An isoleucine in a loop near the C terminus of the target, a winged helix-turn-helix domain-containing protein, was the most distinctive residue of a site that also took in the end of a helix and neighbouring strands. The binder was a nanobody. Nothing here was measured: both the structures and the effects on binding were computed.

Target sequence: MNQKQTQCKQIVDYIRNKGCITSLEAYQNLKVTQLAARITDLEGRGFVFAKPKYKVGNCKNPVAHYSIAKSGIEP

Starting nanobody: EVKLVESGGGLVQPGGSLRLSCAASGRDYDFIFMGWYRQTPGKQRDLVAGITINGYTGYGDSVKGRFTISRDNTKNTVYLQMNSLKPEDTAVYYCAAAVRSRRTGEREYYWGQGTQVTVSS

Predicted starting complex, target first:
């Protein structure tokens, strides 16, 4: 399993455990710096993501939260 | 827009085989992923088998070794060969596609109408 496949698996596992993932969580918890690129890789495997936004802490701008609407081919 | 048409479902005895087909139509799209999902009443659709634009295939754990997905790129058609069928395989089977529009670059997702597969003695 290559590095990108490993990161995709970590992201899927994280979302299934936590419900969703943000770019900050991907960086801090998984050391994944390019969440959007890995989401694109997962979409190529048939995953469909929902991307609601809501505020985190004192931030005025909503932050995108990726959750899985439909699973595809497991990484 | 893309249209998916499934065929090949039906009634079969345990241990039997069926072959599902899904023909995709639509111009100016790249087909990134095509696959088969199945659904029983009261449950979500689960991935059965999928194939990517690069030919990589994946299967649900319960069907590995029994089902084979293949693709005819000249027709944008995918097939699911289902062998050693069990009563647990009874479900509505849906074709799904992830595509990218060549006109806009946007990703789009499509489902077929579903075809019933029933495995019963």
């Amino acid at each position: 399993m290559n590095q990108k496949q490993t990161q995709c698996k970590q992201i899927v596992d994280y979302i299934r455990n936590k419900g969703c993932i943000t770019s900050l969580e991907a960086y801090q918890n998984l050391k994944v710096t390019q969440l959007a690129a890995r989401i694109t890789d997962l979409e190529g495997r048939g995953f469909v993501f929902a991307k609601p936004k809501y505020k985190v802490g004192n931030c005025k701008n909503p932050v995108a939260h990726y959750s899985i609407a439909k699973s595809g081919i497991e990484p | 827009e893309v249209k998916l048409v499934e065929s090949g479902g039906g009634l079969v005895q345990p241990g039997g085989s069926l072959r599902l087909s899904c023909a995709a139509s639509g111009r100016d799209y790249d087909f990134i992923f095509m696959g088969w999902y199945r659904q029983t009443p009261g449950k979500q659709r689960d991935l059965v088998a999928g194939i990517t634009i690069n030919g990589y295939t994946g299967y649900g754990d319960s069907v590995k070794g029994r089902f084979t997905i293949s693709r005819d790129n000249t027709k944008n058609t995918v097939y699911l060969q289902m062998n050693s069928l069990k009563p647990e395989d009874t479900a509505v089977y849906y074709c799904a596609a992830a595509v990218r529009s060549r006109r806009t670059g946007e990703r789009e997702y499509y489902w077929g109408q579903g075809t019933q597969v029933t495995v019963s003695s």

Residues are numbered sequentially along each chain, not by an antibody scheme. That isoleucine, target I73, lay against binder F33, L47 and Y56. Binder I32 rested on target G44, binder Y109 on target V48, and framework residues Y37 and W111 on target K70, while binder R107 formed a salt bridge with target E43. Each round mutated the reference, meaning the best design so far, and was compared with it. All mutations were in the binder.

## Round 1: G50→L

G50→L was predicted to weaken binding greatly. This CDR2 glycine had only grazed target I73, and with leucine the nanobody could not be placed reliably. Glycine has no side chain, so it may have left room that the target loop needed.

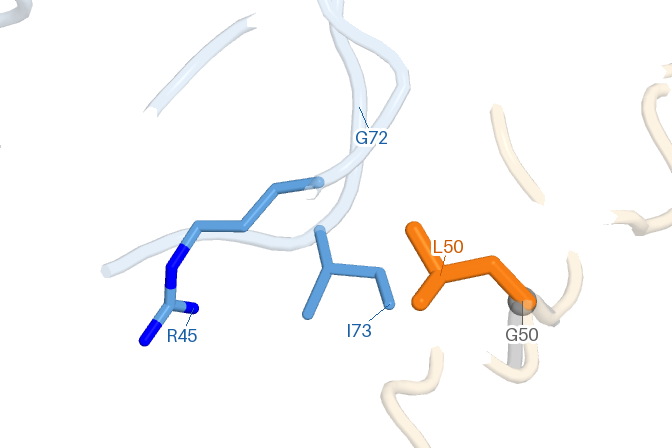
G50→L laid onto the reference pose, with the old residue gray, the new one orange and target R45, G72 and I73 blue. Each close-up shows one of several predicted models, with close polar atoms joined by dashes; some don't hold up in repeat predictions, and the text doesn't count them.

## Round 2: F33→L

The F33→L variant scored far below the reference. The CDR1 phenylalanine had lain across target R45, G46 and I73, joining two separate stretches of the chain. Leucine gave no dependable complex, suggesting that a smaller, branched hydrophobe could not replace the broad, flat ring.

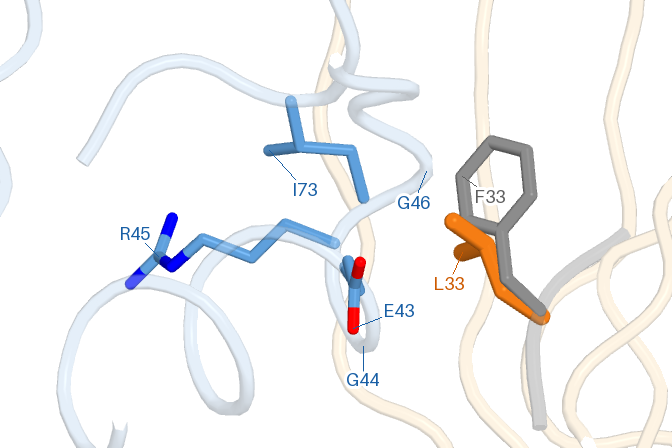
F33→L overlaid on the reference pose, beside target R45, G46 and I73.

## Round 3: R107→E

With R107→E, predicted binding weakened sharply. The CDR3 arginine had paired with target E43, and the variant had no well-defined binding mode. Reversing the charge would bring two carboxylates together, plausibly turning attraction into repulsion.

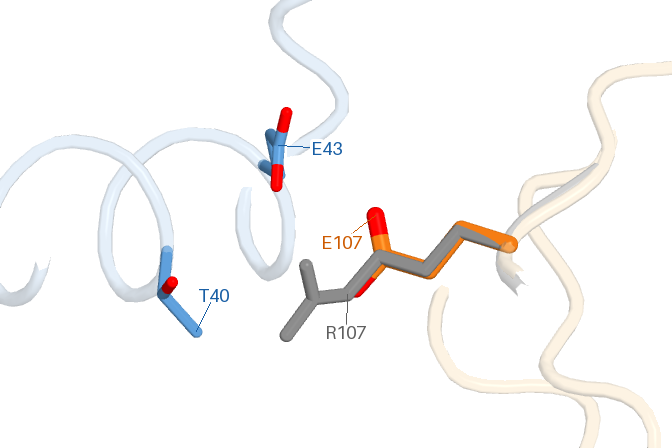
R107→E superimposed on the reference pose, with target T40 and E43.

## Round 4: F33→S

F33→S scored far below the reference. No trustworthy arrangement emerged once the ring covering target R45, G46 and I73 was gone. Serine is short and polar, and probably supplied neither the reach nor the nonpolar surface to span that patch.

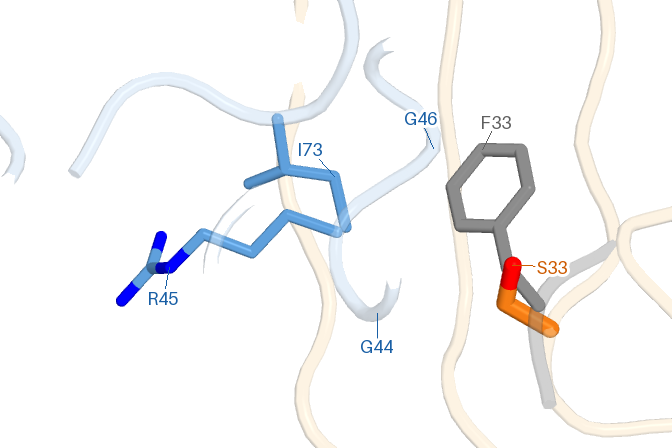
F33→S set on the reference pose, facing target G44, R45, G46 and I73.

## Round 5: I32→R + G50→R

Together, I32→R + G50→R were predicted to weaken binding severely. Binder I32 had leaned on target G44 and binder G50 had skimmed target I73, but the variant's placement was uncertain. Two long, charged side chains may have been hard to accommodate, although their effects could not be separated.

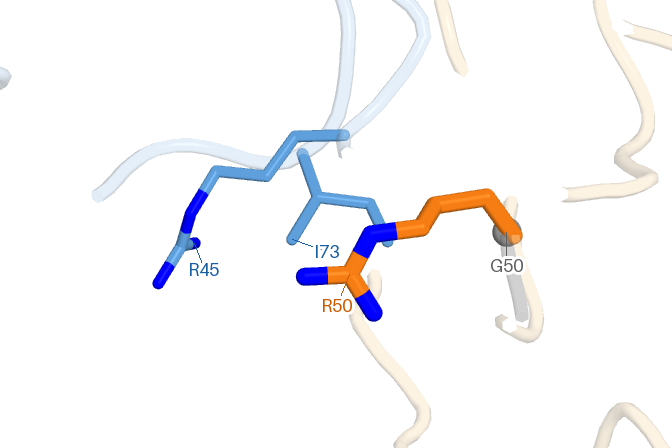
G50→R laid onto the reference pose, near target R45 and I73.

## Round 6: Y109→R

Y109→R was predicted to strengthen binding, and the variant became the reference. The CDR3 arginine kept the tyrosine's packing against target V48 and added a hydrogen bond to the backbone of target G46. Arginine seemed to suit the position because its aliphatic stem can lie on a valine while its tip donates to a carbonyl. Elsewhere, the binder's own framework R45 gained contact with target K70.

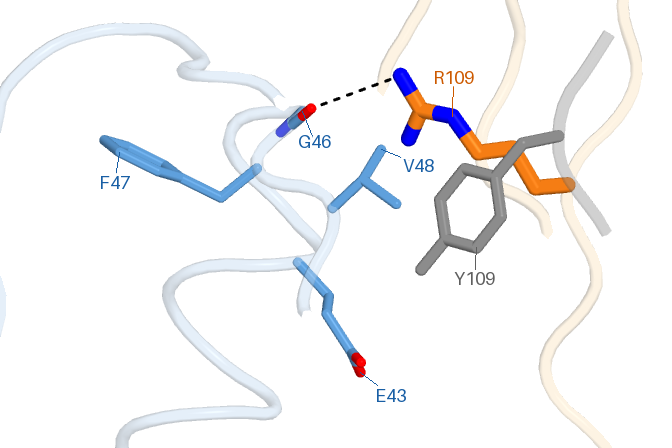
Y109→R with target E43, G46, F47 and V48.

## Round 7: G58→V

The G58→V variant scored far below the new reference. This CDR2 glycine had been in marginal contact with target I73, and valine left the complex unresolved. A branched side chain may have crowded the target loop or strained the binder's backbone.

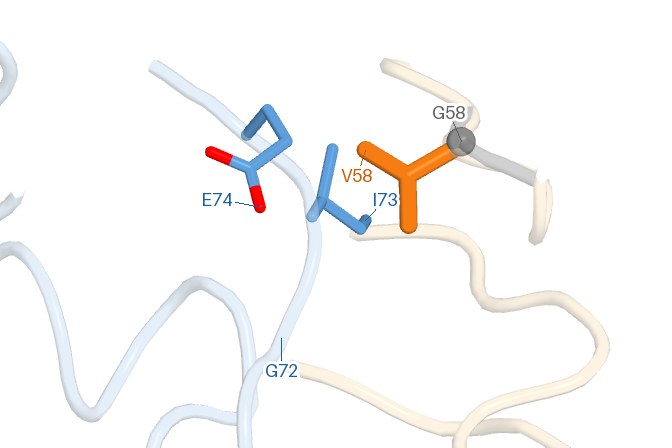
G58→V overlaid on the reference pose, beside target G72, I73 and E74.

## Round 8: I32→M + T52→L

I32→M + T52→L scored above the reference, and both mutations were carried forward. Methionine rested on target G44 as isoleucine had. In CDR2, threonine had only brushed target G44, R45 and I73, whereas leucine packed against the latter two. Fuller nonpolar contact at position 52 was a plausible source of the gain, but neither mutation was tested alone.

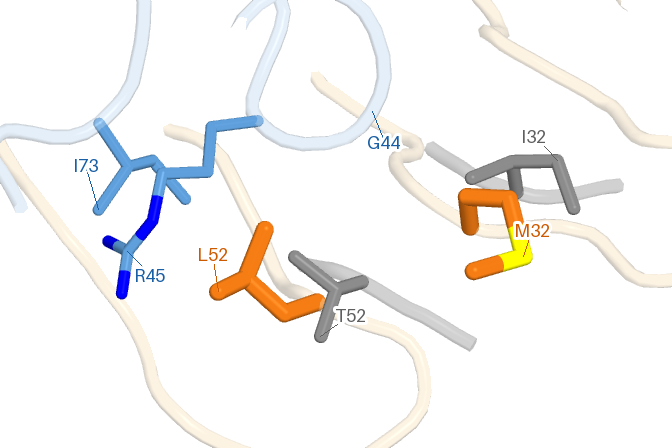
I32→M + T52→L with target G44, R45 and I73.

## Round 9: L52→V + G58→W

Predicted binding weakened greatly with L52→V + G58→W. The leucine had engaged target R45 and I73, with the glycine at the fringe of the latter, and the variant found no reliable orientation. Valine may have fallen short of the target, tryptophan may have obstructed it, or both.

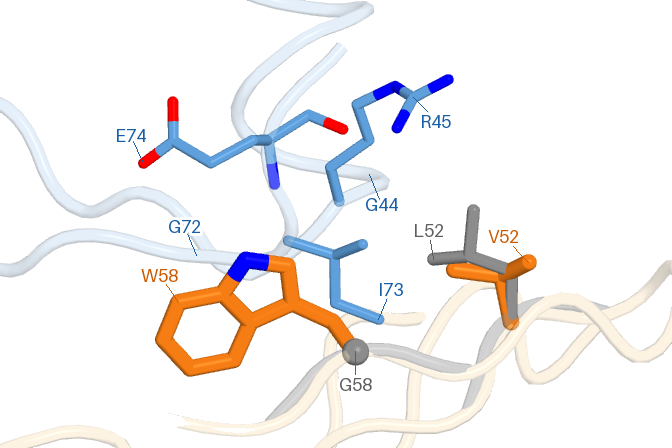
L52→V + G58→W placed on the reference pose, with target R45, G72, I73 and E74.

## Round 10: F33→G

F33→G was predicted to weaken binding drastically. It removed the whole side chain that had covered target R45, G46 and I73, and no convincing complex remained. Taken with the leucine and serine results, this pointed to the ring as an anchor of the interface.

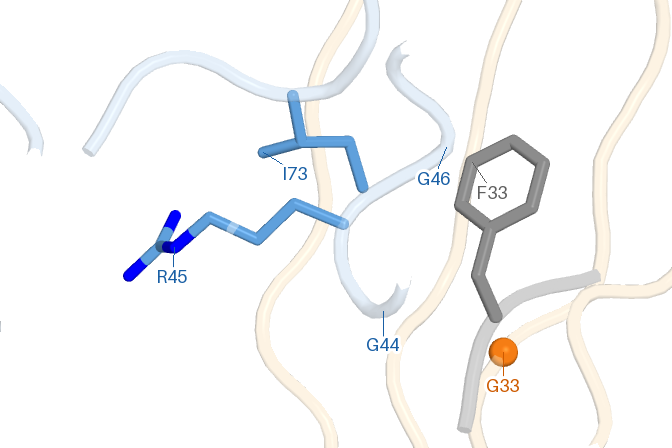
F33→G superimposed on the reference pose, opposite target G44, R45, G46 and I73.

## Round 11: Y56→A

The Y56→A variant scored above the reference and replaced it. The CDR2 tyrosine had packed against target I73, which alanine scarcely reached, so the contacts did not explain the gain. One possibility was that a smaller residue let the neighbouring side chains settle more comfortably around the isoleucine.

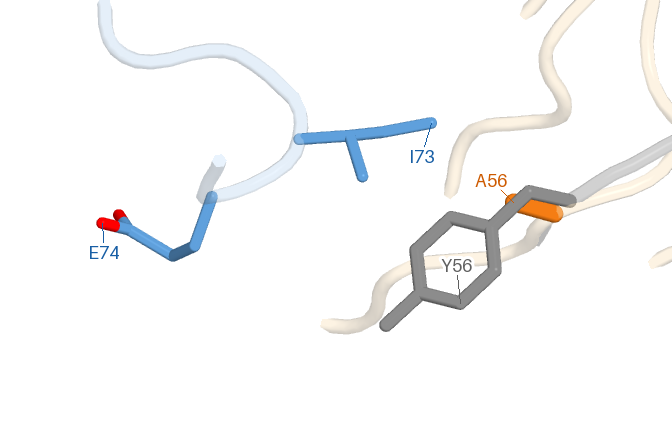
Y56→A beside target I73 and E74.

## Round 12: R109→Y

The reversion R109→Y scored far below the reference. Arginine had bonded to the backbone of target G46 while lying on target V48, and with tyrosine the docking became uncertain. Because the starting design had accommodated this tyrosine, the intervening mutations may have increased the interface's dependence on arginine.

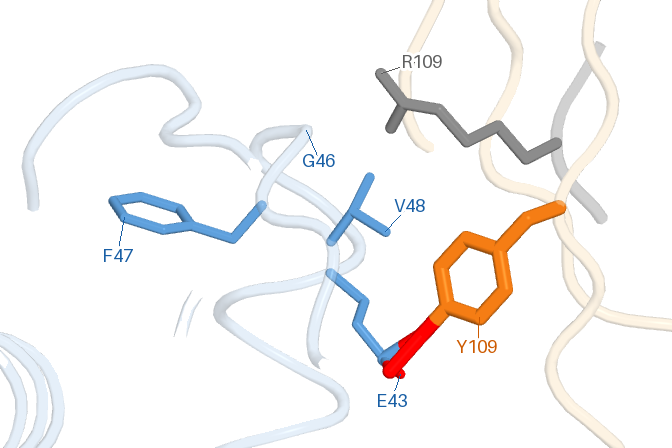
R109→Y with target E43, G46, F47 and V48.

## Round 13: G58→E + R107→D

G58→E + R107→D was predicted to weaken binding by a wide margin. In this reference, binder R107 packed against target T40 rather than pairing with target E43, and binder G58 still grazed target I73. The variant could not be positioned with confidence. Repulsion from the nearby target E43, lost packing and crowding at position 58 were all possible causes.

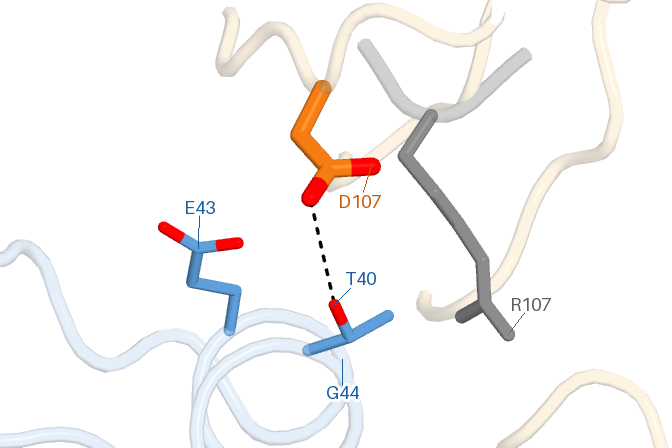
R107→D near target T40, E43 and G44.

## Round 14: R109→P

With R109→P, the design scored far below the reference. No secure binding mode replaced the one in which arginine met target G46 and V48. Proline cannot donate a hydrogen bond, and its constrained backbone may also have distorted CDR3.

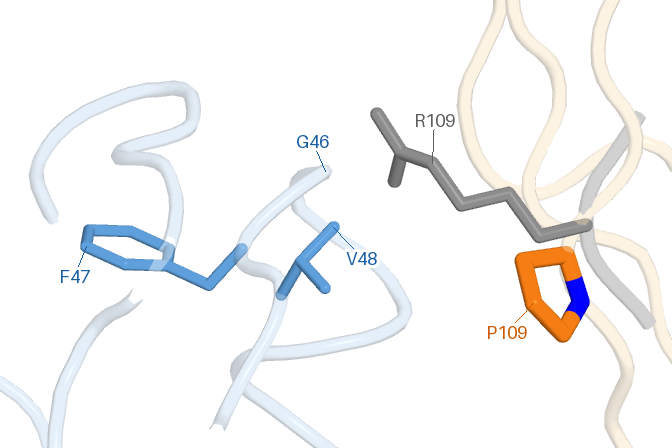
R109→P facing target G46, F47 and V48.

## Round 15: G50→I + L52→Y

The pair G50→I + L52→Y greatly weakened predicted binding. Binder G50 had lain just within reach of target I73, and binder L52 against target R45 and I73; the variant had no dependable placement. Both mutations added bulk beside the same isoleucine, making overcrowding a reasonable inference, though neither could be singled out.

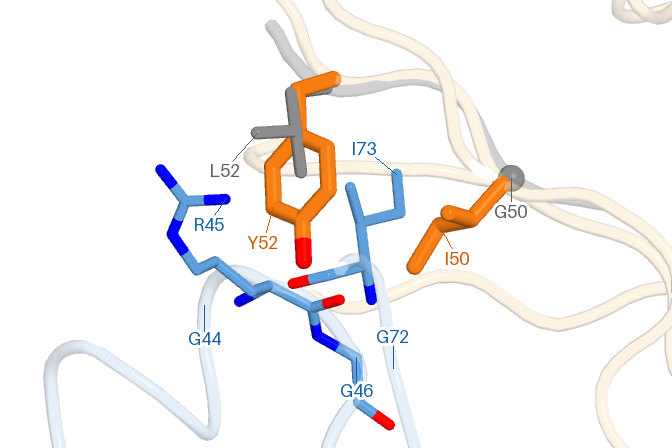
G50→I + L52→Y laid onto the reference pose, with target G44, R45, G46, G72 and I73.

## Round 16: I53→S + R109→H

I53→S + R109→H scored below the reference. Position 53 in CDR2 made no persistent target contact with either side chain. Histidine preserved the packing on target V48 but lost the hydrogen bond to target G46, perhaps for lack of reach. That loss was the more visible explanation, although an indirect effect of the serine remained possible.

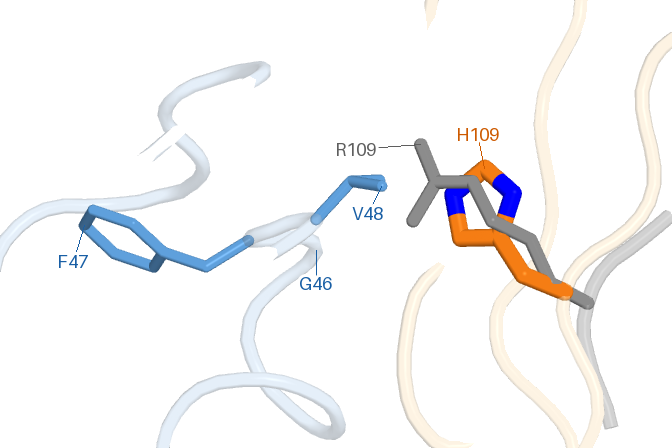
R109→H beside target G46, F47 and V48.

## Round 17: L52→N

L52→N was predicted to weaken binding sharply. Asparagine still packed against target I73 but gave up leucine's contact with target R45. As the two side chains are similar in size, the result suggested that nonpolar character mattered here, an amide being a poor partner for isoleucine and the stem of an arginine.

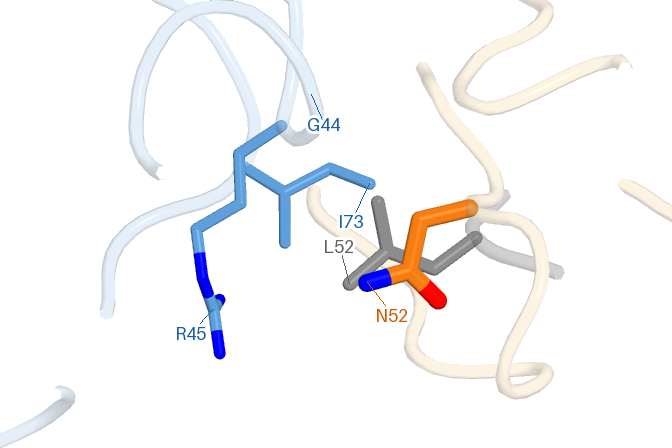
L52→N with target G44, R45 and I73.

## Round 18: A56→G

The A56→G variant scored below the reference. Both residues made only glancing contact with target I73, but elsewhere binder Y37 stopped packing against target K70. Glycine may have loosened CDR2 and shifted the fit, which would make alanine a compromise between tyrosine's bulk and glycine's flexibility.

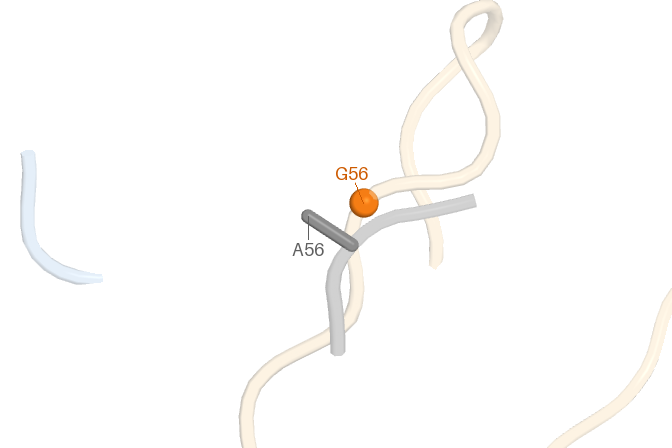
A56→G, with no target residue near enough to be drawn.

## Round 19: G58→I

G58→I was predicted to weaken binding severely. Where glycine had skirted target I73, isoleucine left the nanobody without a reliable position. This matched the valine result and supported the inference that position 58 needed glycine's small size or backbone freedom.

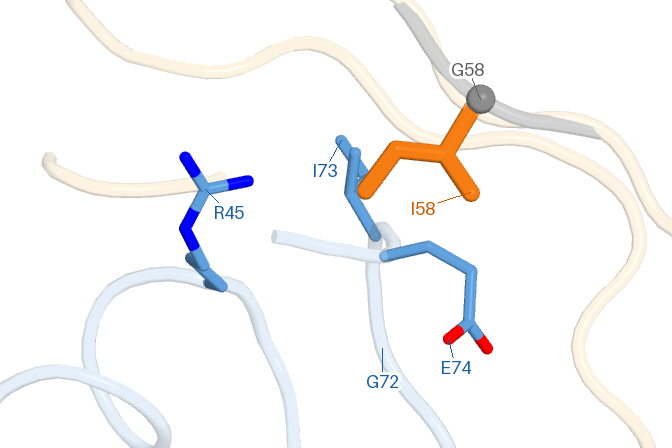
G58→I overlaid on the reference pose, near target R45, G72, I73 and E74.

## The resulting design

The best design was that of round 11, carrying I32→M + T52→L + Y56→A + Y109→R. It scored far above the start, and its interface was predicted with confidence.

Final nanobody: EVKLVESGGGLVQPGGSLRLSCAASGRDYDFMFMGWYRQTPGKQRDLVAGILINGATGYGDSVKGRFTISRDNTKNTVYLQMNSLKPEDTAVYYCAAAVRSRRTGERERYWGQGTQVTVSS

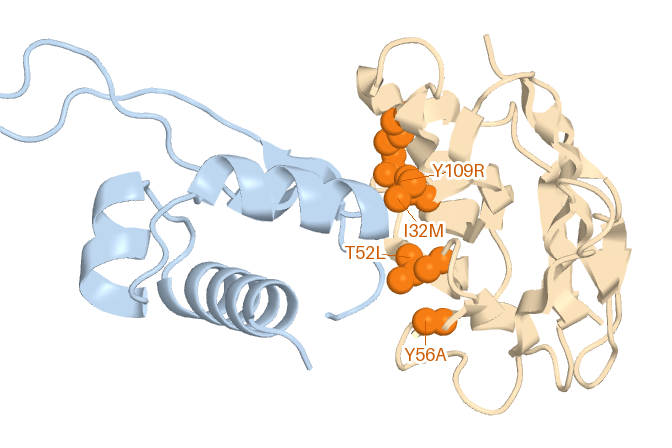
The whole final complex, with the target pale blue, the binder pale orange and the side chains that differ from the start as orange spheres.

The predictions favoured a binder that covered target R45 and I73 with nonpolar side chains, phenylalanine at position 33 and leucine at 52. They preferred arginine at 109, where it both packed on target V48 and bonded to the backbone of target G46, and arginine over an acidic residue at 107, near target T40 and E43. Binder M32 lay on target G44, though its separate contribution was unknown.

The framework completed the modelled interface at positions that were never varied. Binder Y37, R45 and W111 packed against target K70, with Y37 also hydrogen bonding to the backbone of target G46 and S71, and binder L47 rested on target G72.

Beside the target's I73 loop, the predictions favoured small residues: glycine at binder positions 50 and 58, and alanine at 56. The changes they argued against were adding bulk at 50 or 58, removing the ring at 33, making 52 polar, placing a negative charge at 107 and giving up the arginine at 109.